# Designing a minibinder against a mycobacterial RNA pseudouridylate synthase

The site on this RNA pseudouridylate synthase from Mycobacteriaceae is built from loops that mix greasy and charged side chains. A binder has to shield nonpolar surface from water without leaving polar groups stranded. Nothing here is measured: every structure and outcome is a computed prediction.

Target sequence: MKPAPLRVRDALGPARVRLHGGPVLAELSERFGAAARAKVLAGEVVDAAGAIVDTATVAEPGSHVYLYRDLPEEVPVPFEMPVLHQDEDIVVADKPHFLATMPRGRHVAQTALVRLRCELGLPELSPAHRLDRLTAGVLLFTTRRELRGRYQTLFARGAVRKDLPGPGRGRC

Starting binder, 76 residues: LEERYSVQLVYIDENGKKTPNGEPEKNLSREEIELIARSAGVKEVDFDKKVIELPPPKPKMKGIKRIILELTKIKQ

Predicted structure:
């Protein structure tokens, strides 16, 4: 996967928007409203090469632009998520019920990923697998991007159920 | 067959206004709900009440007075 032209900021990566083509300001304003328009006017939207999108920019169909979305207001999830293990390669945490693994919809800052990235200062932290929001259990994260595929392949093939230590069986 | 429920985490403010935390989770058994309740420190669940009171929120949850799990039984 090719890295985005904007860095991870506030524990979140930039949004990638595929364009239909034509004047970018008009398209973003129509699809996403005044907030997106304001970001174009402020020089906060970039193309795939990292060049700033301005009011005169015209895009080819199917091209992409990148911007940081404003964080939604969230009510805190009232459960702690202890870190069970941390080393240079991985973090293991005990995800509580009702905390999503990663951003989805209006659950952004109140997710296991974002909480850990912020608490540990690890902006490239990535989950090796996911648990449903309601499910509690052990989550494994990798600290570096190059490790992500190794651990995700392991969990995708079902090896997680064997020899996984601790009380967490994300069940109910 | 076994009874199944939809479960939703709901915040209640000082005026009694309910705010759900996301979409309901569906198709849970009584056993699964009892495990969730126990992990939150609730020892007994009365399924006829259709509400599980969770421990009070920490003081940092401004405006939120109560936290509950709302249960909706799924028709067989």
């Amino acid at each position: 996967m090719k890295p985005a032209p904007l860095r991870v900021r506030d524990a979140l990566g930039p949004a990638r928007v595929r364009l239909h083509g034509g004047p970018v300001l008009a398209e973003l304003s129509e699809r996403f409203g005044a907030a997106a328009r304001a970001k174009v006017l402020a020089g906060e939207v970039v193309d795939a090469a990292g060049a700033i999108v301005d009011t005169a920019t015209v895009a080819e169909p199917g091209s992409h632009v990148y911007l940081y979305r404003d964080l939604p207001e969230e009510v805190p999830v009232p459960f702690e998520m202890p870190v069970l293990h941390q080393d240079e390669d991985i973090v293991v945490a005990d995800k509580p019920h009702f905390l999503a693994t990663m951003p989805r919809g209006r659950h952004v800052a109140q997710t296991a990923l974002v909480r850990l990235r912020c608490e540990l200062g690890l902006p490239e932290l990535s989950p090796a697998h996911r648990l449903d929001r309601l499910t509690a259990g052990v989550l494994l994260f990798t600290t570096r991007r190059e490790l992500r595929g190794r651990y995700q392949t392991l969990f995708a093939r079902g090896a997680v159920r064997k020899d996984l230590p601790g009380p967490g069986r994300g069940r109910c | 067959l076994e009874e199944r429920y939809s479960v939703q985490l709901v915040y209640i403010d000082e005026n009694g206004k309910k705010t759900p935390n996301g979409e309901p989770e569906k198709n849970l058994s009584r056993e699964e709900i009892e495990l969730i309740a126990r992990s939150a420190g609730v020892k007994e669940v009365d399924f006829d009440k259709k509400v599980i009171e969770l421990p009070p929120p920490k003081p940092k949850m401004k405006g939120i007075k109560r936290i509950i799990l709302e249960l909706t039984k799924i028709k067989q």

The starting design has no reliably modelled position on the target. Each round adds mutations to the running best, initially this design. All residues discussed below 70 are the binder's, and all from 75 upward are the target's.

## Round 1: N to D at position 21, L to F at position 28

For the binder carrying D21 and F28, predicted association is on par with the running best. D21, in a loop, forms a salt bridge with target R133 and a backbone hydrogen bond to R106, while F28 grazes H97 and L134. These contacts bring no clear advantage, and neither mutation is kept.

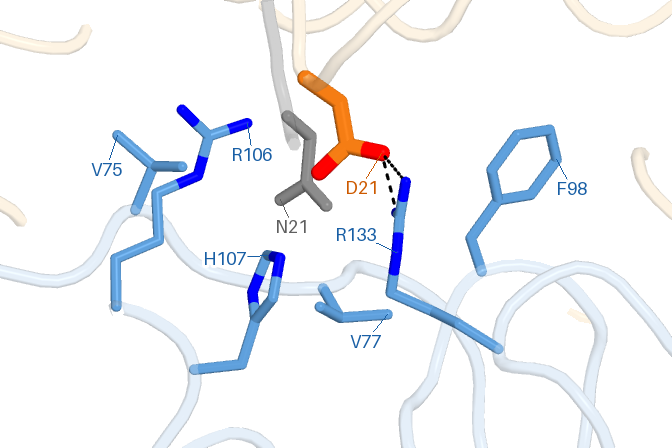
N to D at position 21, with the old side chain in gray, the new in orange, and target residues including R106 and R133 in blue. Here and below, any dashes link polar atoms that lie close in one sampled model; a bond that most other predictions lack is treated as absent in the text.

## Round 2: L to Y at position 9, S to N at position 39

With Y9 and N39, the modelled complex seems more loosely bound. One mutation adds an aromatic ring to the binder's first strand, the other an amide to its helix. The binder still has no dependable placement, so contacts cannot explain the decline. Both are dropped.

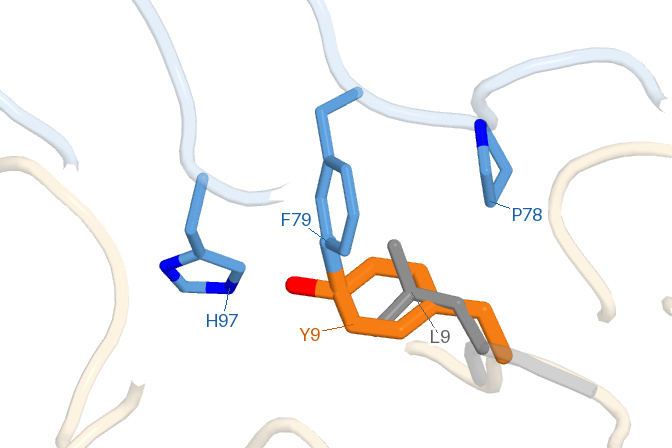
L to Y at position 9 with target P78, F79 and H97, the old binder overlaid on the new pose.

## Round 3: E to M at position 32, S to L at position 39

Predicted affinity for the M32 and L39 variant goes down. Both mutations make the helix greasier, but no credible docking emerges to show why the pair does worse. The starting design stays.

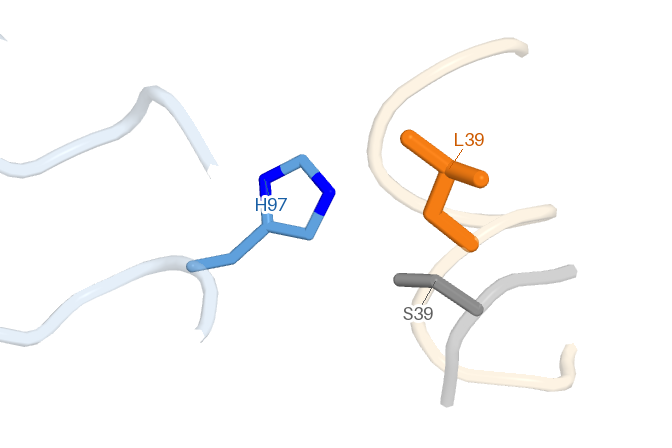
S to L at position 39, shown with target H97.

## Round 4: G to R at position 22, I to S at position 64

The R22 and S64 variant is predicted to be a worse binder than the running best. One loop gains a positive charge and another loses a hydrophobic side chain. The pose remains uncertain, leaving the cause unknown, and neither is retained.

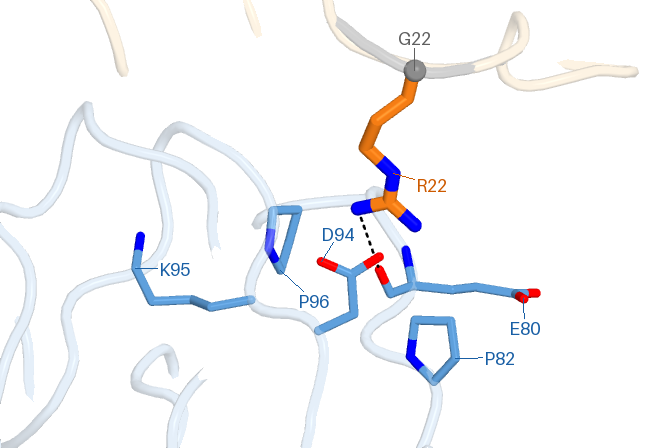
G to R at position 22 with target E80, D94 and K95, the old binder overlaid on the new pose.

## Round 5: N to V at position 21, A to H at position 40

For the binder carrying V21 and H40, predicted association is strongly favored over the running best. A defined interface appears. V21 nestles against target V75 and V77, and its backbone hydrogen-bonds to R133. On the helix, H40 rests against the rings of F79 and H97.

Valine among valines and a ring among rings plausibly give two anchors, though their separate contributions are unknown. Both are carried forward.

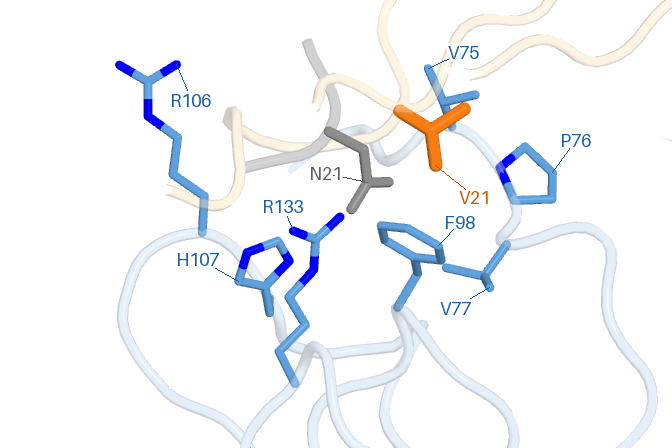
N to V at position 21, with target residues including V75, V77 and R133.

## Round 6: K to E at position 58, I to Y at position 67

With E58 and Y67, the modelled complex seems far more loosely bound. Previously, K58 brushed target P78 and E80, and I67, on a strand, lay against P78. Now the binder has no reliable placement. E58 may repel E80, or tyrosine may be too bulky beside P78. Both are discarded.

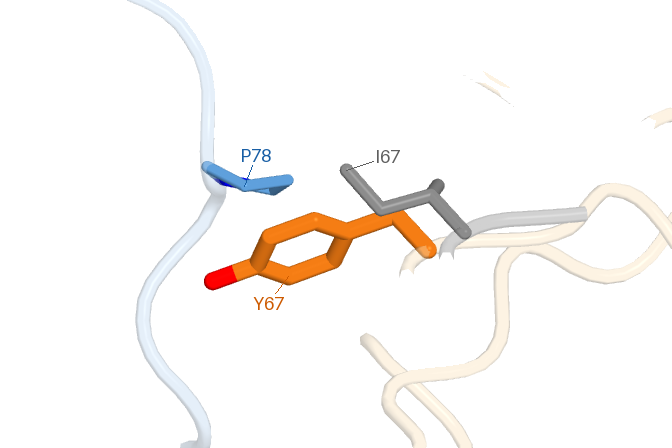
I to Y at position 67, shown with target P78.

## Round 7: V to M at position 21, P to V at position 57

Predicted affinity for the M21 and V57 variant goes down sharply, and the defined pose disappears. Methionine is hydrophobic, but its long, flexible chain may fit target V75 and V77 less well than valine. Replacing P57, which only skimmed P78, could also loosen a binder loop. The running best is unchanged.

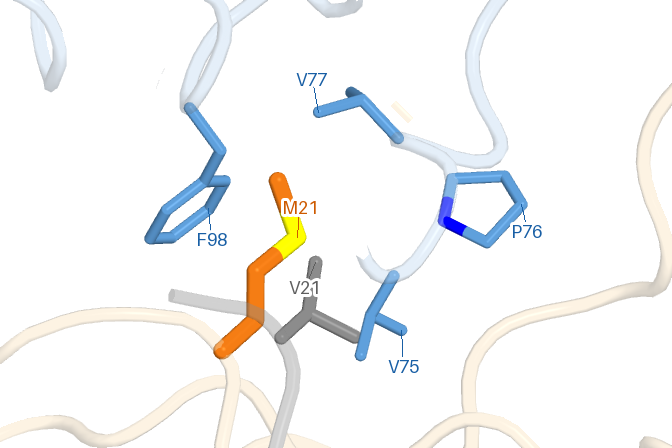
V to M at position 21, shown with target V75, P76, V77 and F98.

## Round 8: V to A at position 10, G to Q at position 22

The A10 and Q22 variant is predicted to be a better binder than the running best. Position 10 makes no persistent target contact either way. Where G22 hardly reached target H107 and R133, Q22 lies against both and hydrogen-bonds to R133 and the F98 backbone. An amide suits such surroundings because it both donates and accepts hydrogen bonds.

Binder I67 gains contact with F79, while Y11, V21 and E23 lose hydrogen bonds. Q22 is the likelier contributor, but is not tested alone. Both mutations are kept.

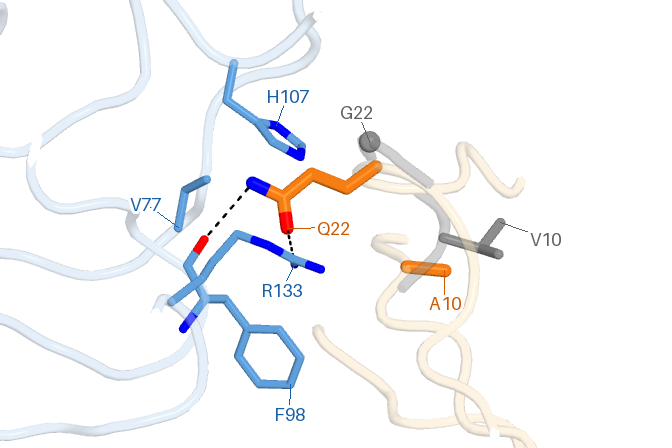
G to Q at position 22 and V to A at position 10, with target V77, F98, H107 and R133.

## Round 9: S to D at position 39, L to F at position 54

For the binder carrying D39 and F54, predicted association is favored over the running best. D39 keeps serine's hydrogen bond to target H97, packs against that ring, and adds a salt bridge with R169. F54, in a loop, meets F79 as leucine did, now with an aromatic surface.

Binder L9, L35 and H40 pick up packing contacts, while L69 leaves F98. Charge pairing and ring packing may both help, and both mutations are carried forward.

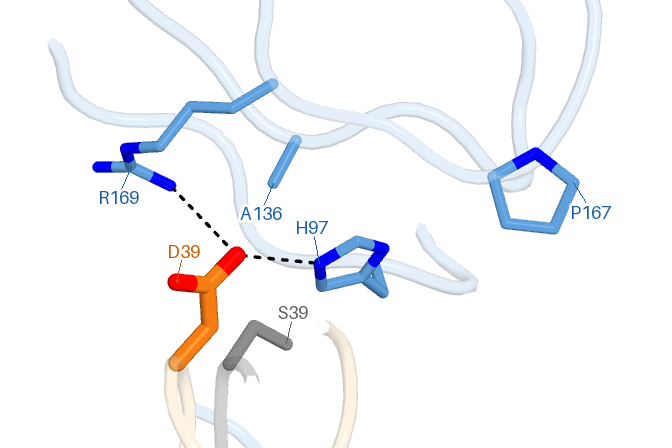
S to D at position 39, shown with target H97, A136, P167 and R169.

## Round 10: Q to G at position 22, M to V at position 61

With G22 and V61, the modelled complex seems more loosely bound. Glycine gives up the amide's hydrogen bonds to target F98 and R133, and the shorter V61 loses methionine's hold on P78 and F79. The salt bridge between binder K58 and E80 also goes. New contacts from V7, V21 and E23 apparently do not compensate, so both mutations are dropped.

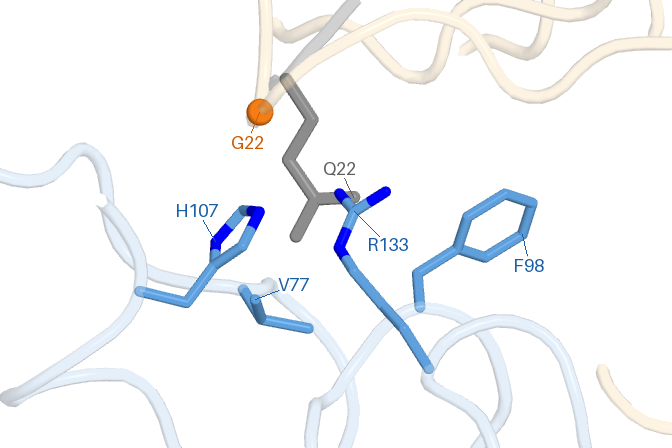
Q to G at position 22, shown with target V77, F98, H107 and R133.

## Round 11: E to L at position 25, E to D at position 32

Predicted affinity for the L25 and D32 variant stays about the same. Strand residue E25 formed a salt bridge with target R133 and touched L134, whereas leucine packs against both and F98. D32 just reaches R171, where glutamate had no lasting contact. Binder Q22 swaps its F98 hydrogen bond for one to H107. Added packing may offset the lost charge pair. Neither mutation is adopted.

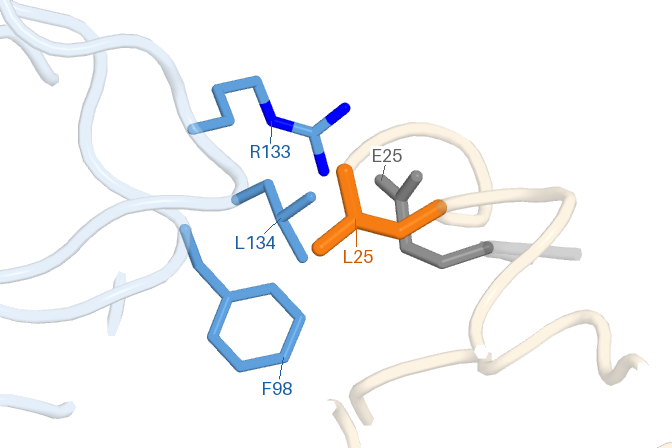
E to L at position 25, shown with target F98, R133 and L134.

## Round 12: V to A at position 21, F to L at position 54

The A21 and L54 variant is predicted to be a much worse binder than the running best. V21 covered target V75, V77 and P78, but alanine scarcely reaches V75. The binder shifts, and T19 loses V75 too. L54 still meets F79, as it did in earlier well-placed designs, so the shrunken position 21 is the stronger suspect. Both are discarded.

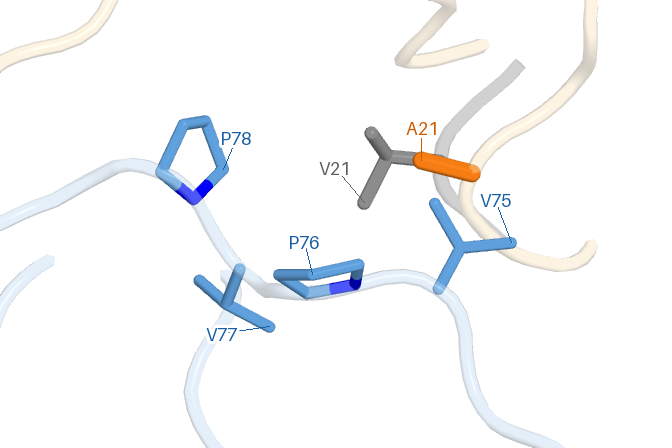
V to A at position 21, shown with target V75, P76, V77 and P78.

## Round 13: Y to D at position 11, E to K at position 23

For the binder carrying D11 and K23, predicted association is on par with the running best. Y11, on the first strand, lay against target V75 and P76, while D11 touches P78 instead. K23 forfeits glutamate's salt bridge with R106 and finds no steady partner. The original contacts may be dispensable, but the running best stays.

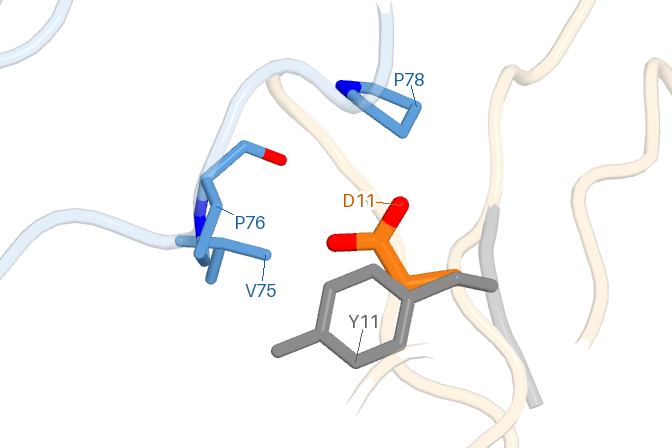
Y to D at position 11, shown with target V75, P76 and P78.

## Round 14: Q to D at position 22, L to W at position 35

With D22 and W35, the modelled complex seems more loosely bound. D22 gains a salt bridge with target R133 and a hydrogen bond to H107, but lacks glutamine's bond to the F98 backbone. On the helix, W35 trades leucine's contact with H97 for P165, G166, P167 and R169. The lost contacts may matter more than the new ones. Neither mutation is kept.

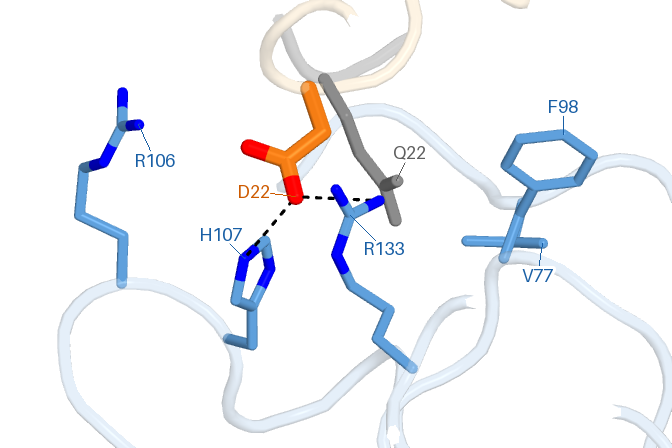
Q to D at position 22, with target residues including F98, H107 and R133.

## Round 15: V to S at position 21, H to V at position 40

Predicted affinity for the S21 and V40 variant goes down steeply. Small, polar S21 only grazes target V75. V40 retains F79 but loses histidine's contacts with P96 and H97. The binder shifts, and K58 loses its salt bridge with E80. Both proposed anchors shrink together, so the blame cannot be divided. Both mutations are dropped.

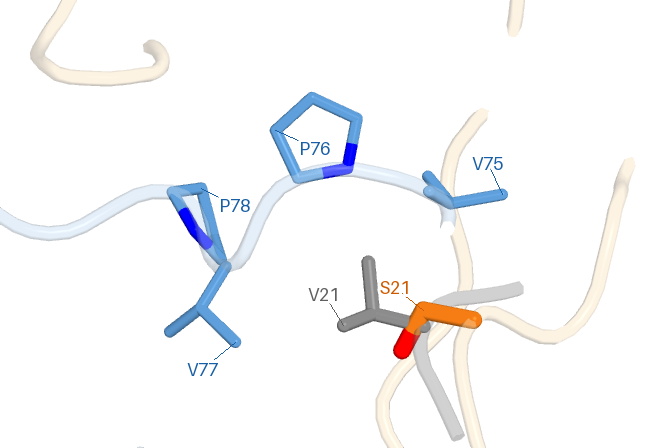
V to S at position 21, shown with target V75, P76, V77 and P78.

## What this target wants from a binder

The best design overall comes from round 9. It carries A10, V21, Q22, D39, H40 and F54, has a confidently modelled interface, and is predicted to bind far better than the start.

Final sequence: LEERYSVQLAYIDENGKKTPVQEPEKNLSREEIELIARDHGVKEVDFDKKVIEFPPPKPKMKGIKRIILELTKIKQ

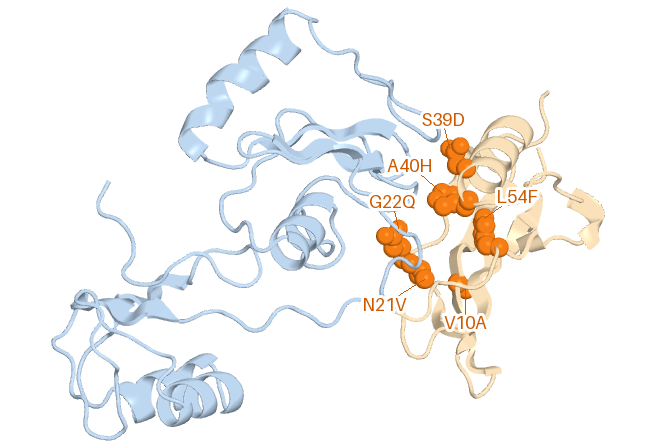
The final complex, with the target in pale blue, the binder in pale orange and side chains that differ from the start as orange spheres.

The predictions favor hydrophobic cover for the target's loop from V75 to F79. Binder position 21 appears to want a compact, branched side chain, with L9, F54, M61 and I67 packing around P78 and F79. On the helix, they favor a histidine ring at 40 against F79, P96 and H97, with L35 and I36 also meeting H97.

Among polar contacts, they favor an amide at 22 that reaches R133 and the F98 backbone, an acid at 39 for H97 and R169, and a positive charge at 58 near E80. Positions 11, 23 and 25 look more forgiving.

The predictions disfavor variants with smaller or longer side chains at 21, glycine or aspartate at 22, shorter residues at 40 or 61, bulky rings at 35 or 67, or an acid at 58. Every mutation comes paired with another, so each single-position preference remains an inference.